# Designing a minibinder against a Planomicrobium DUF4362 protein

The target was the DUF4362 domain-containing protein from Planomicrobium sp. CPCC 101079.

Target sequence: MLDRHGELTNEERFTAFLKNVTLEKKDRINIISFTTEGDPIGNELIFDGSMIKLVVDSTKDQFGSGKVTEIMCKTIKEAESAEQIDYVLEGCNEGDGDIIVLAKWK

Starting binder sequence: MRLREGKLRIRVGGLSIEIEVLRNALRLRVNGFVFEIPIIDRSKATIRANAEDNELRIQLGSDGFIIQLYIKASPKEAEAAYEKVRKFIEALQ

Structure prediction before any mutation:
Amino acid sequence: MLDRHGELTNEERFTAFLKNVTLEKKDRINIISFTTEGDPIGNELIFDGSMIKLVVDSTKDQFGSGKVTEIMCKTIKEAESAEQIDYVLEGCNEGDGDIIVLAKWK
Amino acid sequence: MRLREGKLRIRVGGLSIEIEVLRNALRLRVNGFVFEIPIIDRSKATIRANAEDNELRIQLGSDGFIIQLYIKASPKEAEAAYEKVRKFIEALQ
Repeated sequence: MLDRHGELTNEERFTAFLKNVTLEKKDRINIISFTTEGDPIGNELIFDGSMIKLVVDSTKDQFGSGKVTEIMCKTIKEAESAEQIDYVLEGCNEGDGDIIVLAKWK
Repeated sequence: MRLREGKLRIRVGGLSIEIEVLRNALRLRVNGFVFEIPIIDRSKATIRANAEDNELRIQLGSDGFIIQLYIKASPKEAEAAYEKVRKFIEALQ
């Protein structure tokens, strides 16, 4: 739903990334999120044709670990809620559970 | 659709935010941090915004880069800032 609030619409790069994962085609995408304090956290997703590597860069977050962390995950899925669609990495080799990398609000 | 060039400055939720659409980049400043997303194909550059309750949401994207901001603010402040972003997006079309 790209036209709900008068927003500009283009084909989303993330949708292309998800399609390439399904097609087993290598791809990579960078997602930068900001904390409520305005500090950036980098998330790079690198699909090698089989596994997805998540590189989390919190070196600029004054309240975070200040580290770059690499996590290998098996797949990525959509998880829909009432207010948004979350894009979730699953089968990750670190952490407790799945990792939300992007939220697309309705 | 191709985005026109332009610049928006807003202050919301205690953050100073500047969005600039350049010929070859989307530039975002949040307080002291500056990020540029390269624009290789202007038809793939996107700017989206939404306001709901106590939150303003802004997303920028192009060519393998996505920046997302979730900004907490009062409903009145979030809505006012959203209207500025919406008008900015409309002016770029």

All structures and binding effects described here were computed, and none should be taken as a laboratory measurement.

## Step 1: F33H

The first substitution replaced Phe33, in the binder's fourth strand, with histidine. The starting design could not be placed reliably on the target, so the phenylalanine had no assignable contacts.

The variant was a better predicted binder and became the current lead. His33 hydrogen-bonded to the target's Asp39 and rested against Pro40. Histidine keeps a flat ring while adding polar nitrogens, which probably suited a proline flanked by an acidic residue.

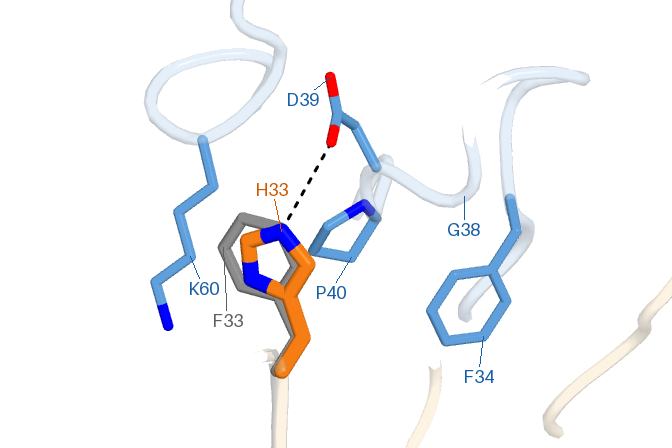
F33H near target Asp39 and Pro40, with the old side chain in gray, the new one in orange and the target's residues in blue. Only one of the repeated predictions is pictured each time, with dashes for its possible hydrogen bonds; a bond that most other predictions lack is treated as absent in the text.

## Step 2: A49F

Ala49, in the binder's fifth strand, only grazed the target's Trp105 and was changed to phenylalanine.

This substitution was predicted to be harmless. The ring lay against the target's Gly6, a contact that apparently added little, and the current lead kept alanine.

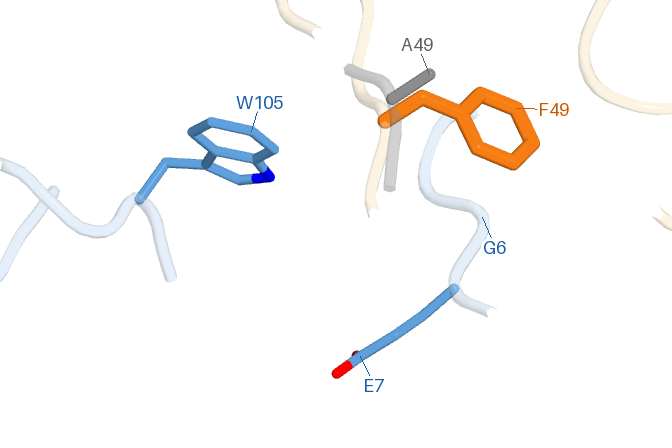
A49F with target Gly6, Glu7 and Trp105.

## Step 3: R48Q/R57I

Binder Arg48, in the fifth strand, and Arg57, in the sixth, became glutamine and isoleucine. Both arginines had leaned on the target's Trp105, and Arg48 had also hydrogen-bonded to its backbone.

The pair was predicted to be harmful and was dropped. The variant had no dependable placement on the target. Shortening both side chains may have left Trp105 poorly covered, although neither substitution could be blamed individually.

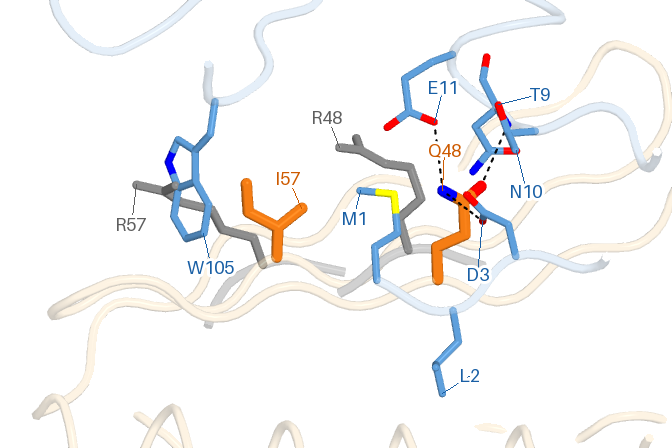
R48Q/R57I with target Asp3, Thr9, Asn10 and Trp105.

## Step 4: Q68M

Methionine replaced Gln68 in the binder's seventh strand. The glutamine had paired backbone to backbone with the target's Ile32, contacted Leu102 and hydrogen-bonded to the backbone of Ala103.

The result was a far poorer predicted binder and was discarded. The model could no longer settle on a binding position. Methionine lacks glutamine's hydrogen-bonding amide, which may have mattered in this design, but no contacts remained to confirm the cause.

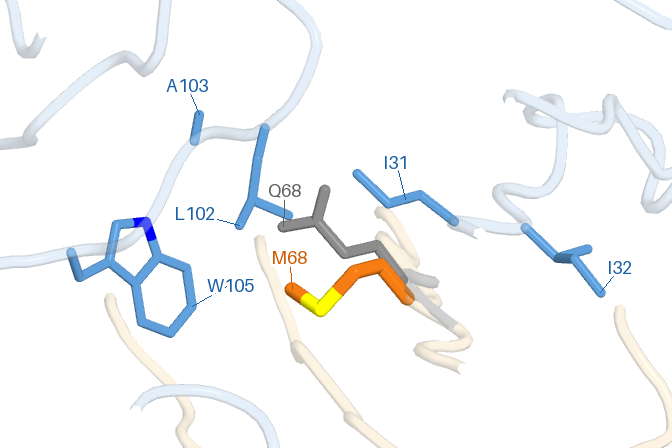
Q68M with target Ile32, Leu102 and Ala103.

## Step 5: I66L

Ile66, in the same binder strand, was exchanged for leucine. Its side chain had nestled against the target's Phe14, Ile31 and Leu102, while its backbone paired with Asn30 and Ile32.

Conservative as it was, the substitution was predicted to be harmful and was not kept. The placement again became uncertain. Isoleucine branches at its beta carbon and favors strands, so leucine may have supported the pairing less well or fitted the hydrophobic patch less closely.

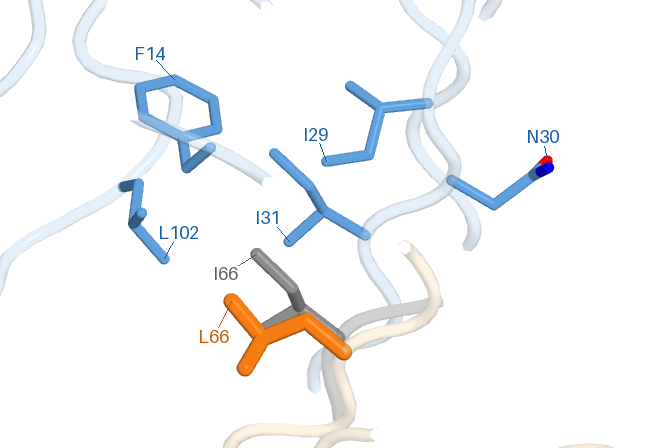
I66L, with the variant superimposed on the earlier design's pose, beside target Phe14, Ile31 and Leu102.

## Step 6: E52R

Glu52, in the binder's fifth strand, sat close to another negative charge, the target's Glu83. It was replaced with arginine.

The charge reversal gave a better predicted binder, which became the current lead. Arg52 formed a salt bridge with Glu83, lay against Trp105 and hydrogen-bonded to the backbone of Lys106. The binder also shifted: its Glu55 reached Trp105 and its Arg57 bonded to the target's Gln84, while His33 lost its bond to Asp39. Relief of the repulsion and better coverage of Trp105 probably both contributed.

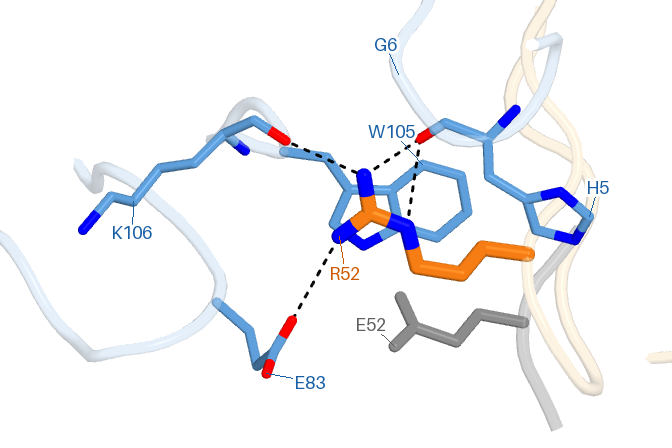
E52R with target Glu83, Trp105 and Lys106.

## Step 7: F65M/Q68L

In the binder's seventh strand, Phe65 became methionine and Gln68 became leucine. Phe65 had rested on the target's Asn30. Gln68 had contacted Ile31, Ser33 and Leu102, paired with the backbones of Ile32 and Phe34, and hydrogen-bonded to Ser33 and the Val101 backbone.

Together the substitutions were predicted to be harmless, and the current lead stayed as it was. Met65 only brushed Asn30. Leu68 preserved the packing and the pairing with Ile32 but lost the other hydrogen bonds. The amide was therefore dispensable here, suggesting that the Q68M result depended on methionine's shape or on the earlier design.

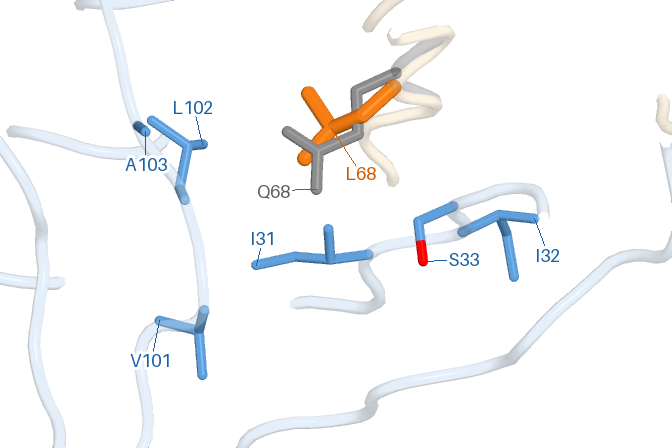
Q68L with target Ile31, Ile32, Ser33 and Leu102.

## Step 8: R52F/Q59K

Phenylalanine replaced binder Arg52, which had engaged the target's Glu83, Trp105 and Lys106. Lysine replaced Gln59, a sixth-strand residue that had touched and hydrogen-bonded to the target's Glu11.

This variant was a poorer predicted binder and was set aside. Lys59 gained a salt bridge with Glu11 and contacts with Ala103 and Trp105, but Phe52 merely leaned on Glu83. Binder Glu55, Arg57 and Tyr70 also lost nearby contacts. Those losses plausibly outweighed the gains, though neither substitution was tested alone.

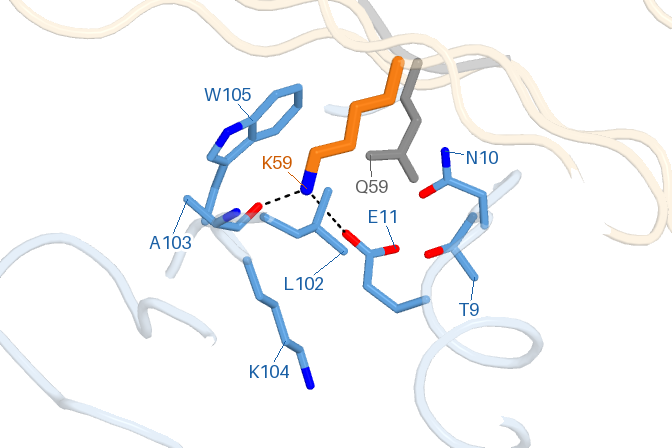
Q59K with target Glu11, Ala103 and Trp105.

## Step 9: G64D

Gly64, in the loop before the binder's seventh strand, was changed to aspartate. It had made a backbone hydrogen bond with the target's Asn30.

The substitution was predicted to be helpful and entered the current lead. Asp64 kept the backbone bond and added a salt bridge with the target's Arg13. Binder His33 regained its bond to Asp39, although Phe35 and Gln68 lost some contacts. The likely benefit was a complementary charge where there had been no side chain.

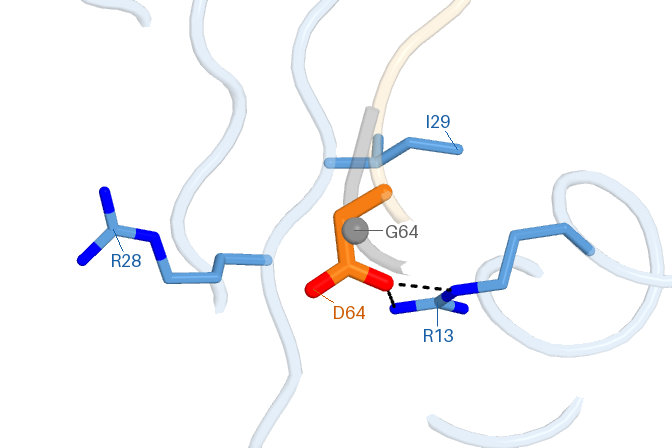
G64D with target Arg13, Arg28 and Ile29.

## Step 10: Y82F

Tyr82, in the binder's helix, lightly touched the target's Arg4 and His5. Substitution with phenylalanine removed its hydroxyl group.

Predicted binding was essentially unchanged, so tyrosine stayed. Phe82 sat more closely against the same residues, and binder Ala49 and Asn50 gained hydrogen bonds to the target's Gly6 and His5. Extra contact with this amino-terminal stretch seemed to count for little.

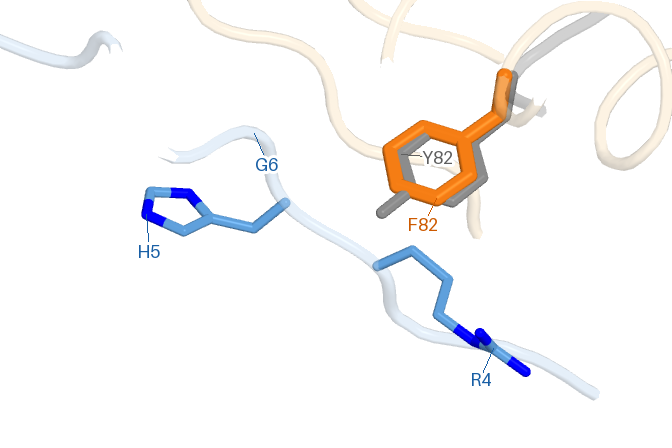
Y82F with target Arg4, His5 and Gly6.

## Step 11: F35I/F65N

Binder Phe35, a fourth-strand residue lying against the target's Ile32 and Pro40, became isoleucine. Phe65, which rested on the target's Asn30, became asparagine.

The double variant was a better predicted binder and took over as the current lead. Ile35 retained both contacts and added the target's Phe34, while Asn65 hydrogen-bonded to Asn30. Binder Arg52 lost a bond to the Glu83 backbone. A branched hydrocarbon suits a hydrophobic patch and an amide suits another amide, so either substitution, or both, could have supplied the gain.

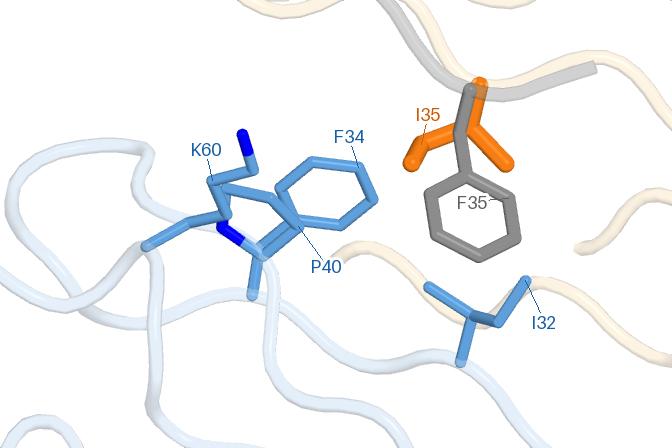
F35I with target Ile32, Phe34 and Pro40.

## Step 12: M1I

The binder's first residue, Met1, had no persistent contact with the target and was replaced with isoleucine.

The model found this harmless, and the current lead was retained. Ile1 likewise stayed clear of the target. Hydrogen bonds appeared elsewhere, from binder Arg48 to Thr9 and from Arg52 to the Glu83 backbone, without an evident benefit.

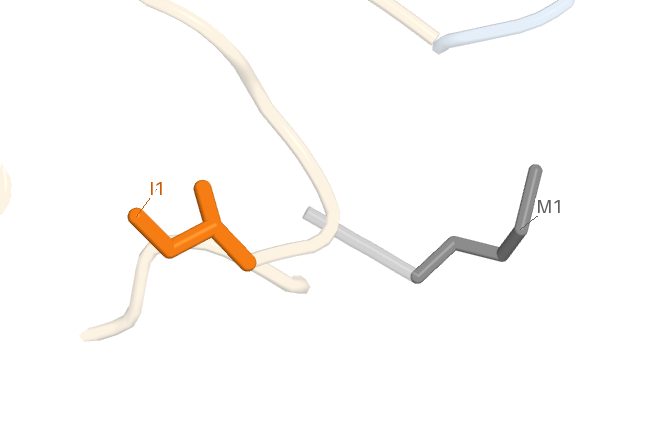
M1I, with the old binder superimposed on the new pose and no target residue near enough to draw.

## Step 13: L15S/R48I

Leu15, in the binder's second strand, became serine, and Arg48 became isoleucine. The leucine had skimmed the target's Thr36, Glu37 and Gly38, while the arginine had lain against Trp105 and bonded to its backbone.

The combination was predicted to be harmful and was abandoned. Ser15 made no lasting contact, and Ile48 touched the target's Glu7 instead of Trp105. Binder Ile89 reached the target's Leu2, but Val30 lost Gly38. Weaker support for the Gly38 region or a poor fit of isoleucine might explain the decline; the two could not be separated.

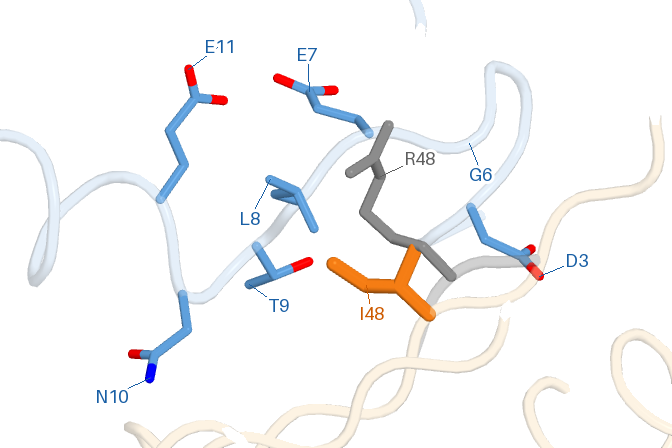
R48I with target Glu7, Thr9 and Asn10.

## Step 14: L69R

Leu69, in the binder's seventh strand, lay against the target's Phe34. It was changed to arginine.

This produced a far poorer predicted binder, which was rejected. Arg69 still touched Phe34, but binder Val30 lost Phe34 and Gly38, and His33 lost Pro40. The long, charged side chain probably disrupted a hydrophobic cluster that these neighbors shared.

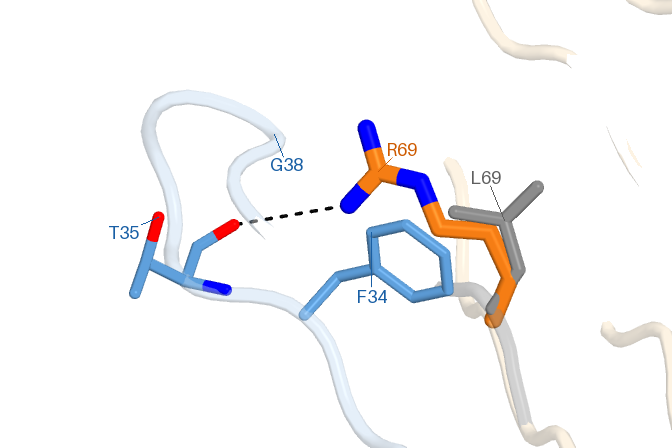
L69R with target Phe34, Thr35 and Gly38.

## Step 15: R57V

Valine replaced binder Arg57, which had been lying against the target's Trp105.

The substitution was predicted to be harmless and was not carried forward. Val57 maintained the contact, and binder Arg52 recovered its bond to the Glu83 backbone. In this design, position 57 apparently needed neither a positive charge nor a long side chain.

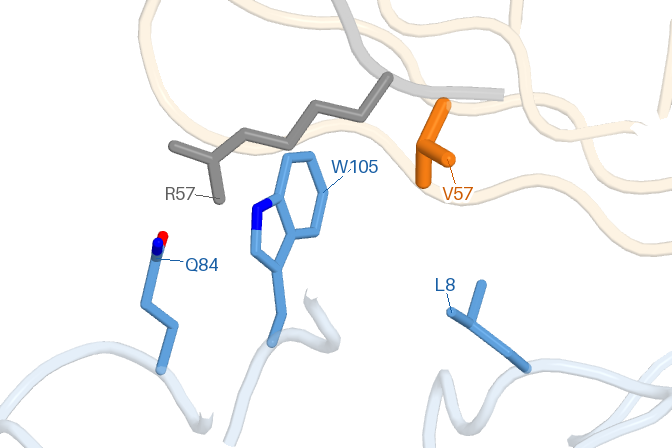
R57V with target Leu8, Gln84 and Trp105.

## Step 16: R48S/A49V

In the binder's fifth strand, Arg48 became serine and Ala49 became valine. The arginine had contacted the target's Trp105 and bonded to its backbone, whereas the alanine had only grazed it.

The pair was predicted to be helpful and was adopted into the current lead. Both new residues lightly touched the target's Asp3, and Ser48 also brushed Thr9. Binder Arg52 exchanged its salt bridge with Glu83 for a bond to that residue's backbone. These contacts did not explain the gain. They did show that Arg48 was not essential, so its removal alone was an unlikely explanation for steps 3 and 13.

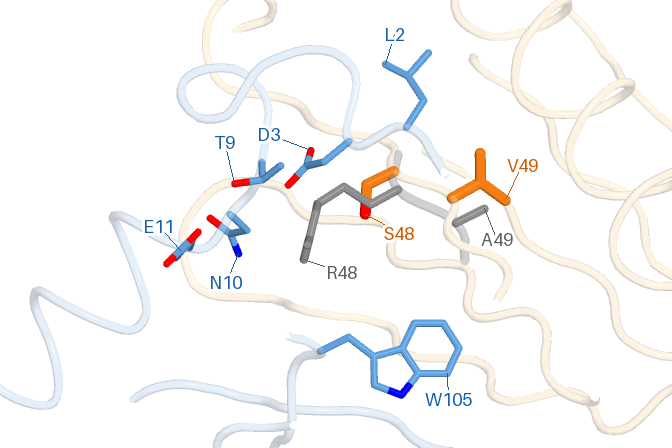
R48S/A49V with target Asp3, Thr9 and Trp105.

## Step 17: I89H

Ile89, in the binder's helix, made no steady contact with the target and was exchanged for histidine.

The variant was neither a better nor a poorer predicted binder, and isoleucine remained. His89 also failed to engage the target, consistent with a position outside the interface.

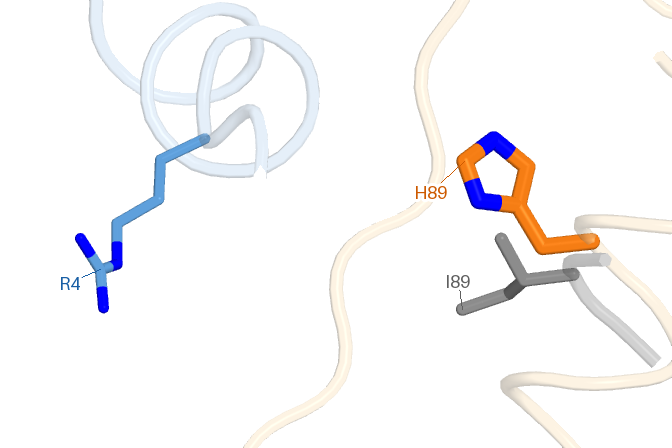
I89H with target Arg4.

## Step 18: A78V

Ala78, another binder helix residue without a regular partner on the target, was enlarged to valine.

This was predicted to be harmless and left the current lead in place. Val78 just reached the target's Leu2, probably too lightly to matter.

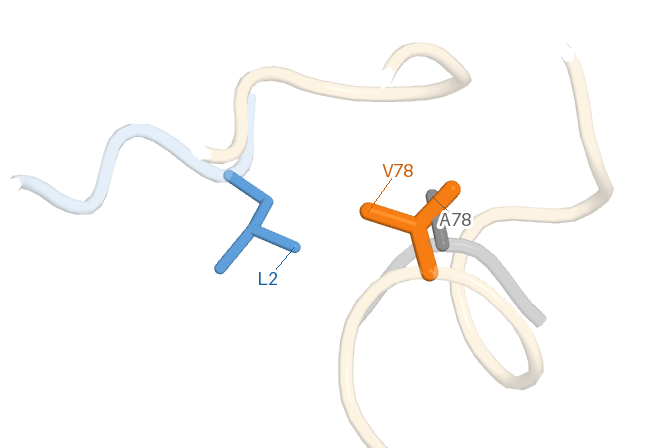
A78V with target Leu2.

## The final design and what the target favors

The best design came from step 16 and carried F33H/F35I/R48S/A49V/E52R/G64D/F65N. It was a far better predicted binder than the starting design, with a confidently modelled interface.

Final binder sequence: MRLREGKLRIRVGGLSIEIEVLRNALRLRVNGHVIEIPIIDRSKATISVNARDNELRIQLGSDDNIIQLYIKASPKEAEAAYEKVRKFIEALQ

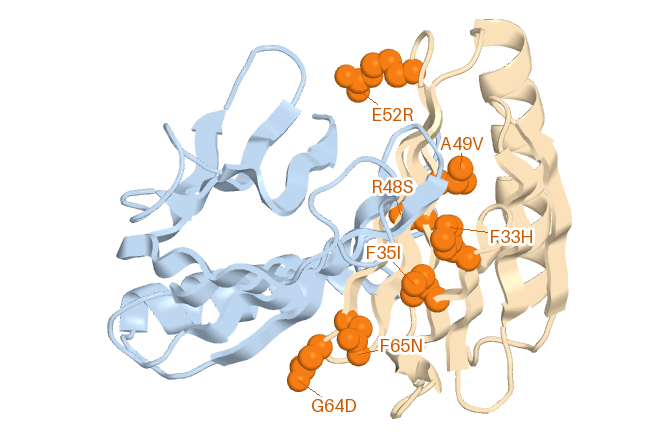
The final complex, with the target in pale blue, the binder in pale orange and the side chains that differ from the start as orange spheres.

The predictions favored a binder strand paired with the target's backbone at Asn30 and Ile32. Binder Ile66 anchored this strand against Phe14 and Ile31. Next to it, polar residues suited the surface: Asp64 complemented the target's Arg13, and Asn65, introduced together with Ile35, bonded to Asn30.

Around the target's Ile32, Phe34 and Pro40, the models favored hydrophobic side chains, supplied by binder Leu28, Val30, Ile35, Ile67 and Leu69. His33 provided a polar ring where that patch met Asp39. The target's Trp105 was covered by binder Asn50, Arg52, Glu55 and Arg57. Arginine was favored at position 52 even though its salt bridge did not persist, while position 57 tolerated valine.

The predictions argued against an acidic residue facing the target's Glu83, arginine at binder position 69 and, at least in the early design, leucine at 66 or methionine at 68. Substitutions in the binder's helix and at its amino terminus offered no predicted gain. What the models favored was close strand pairing, an intact hydrophobic cluster and complementary polar groups at its edges.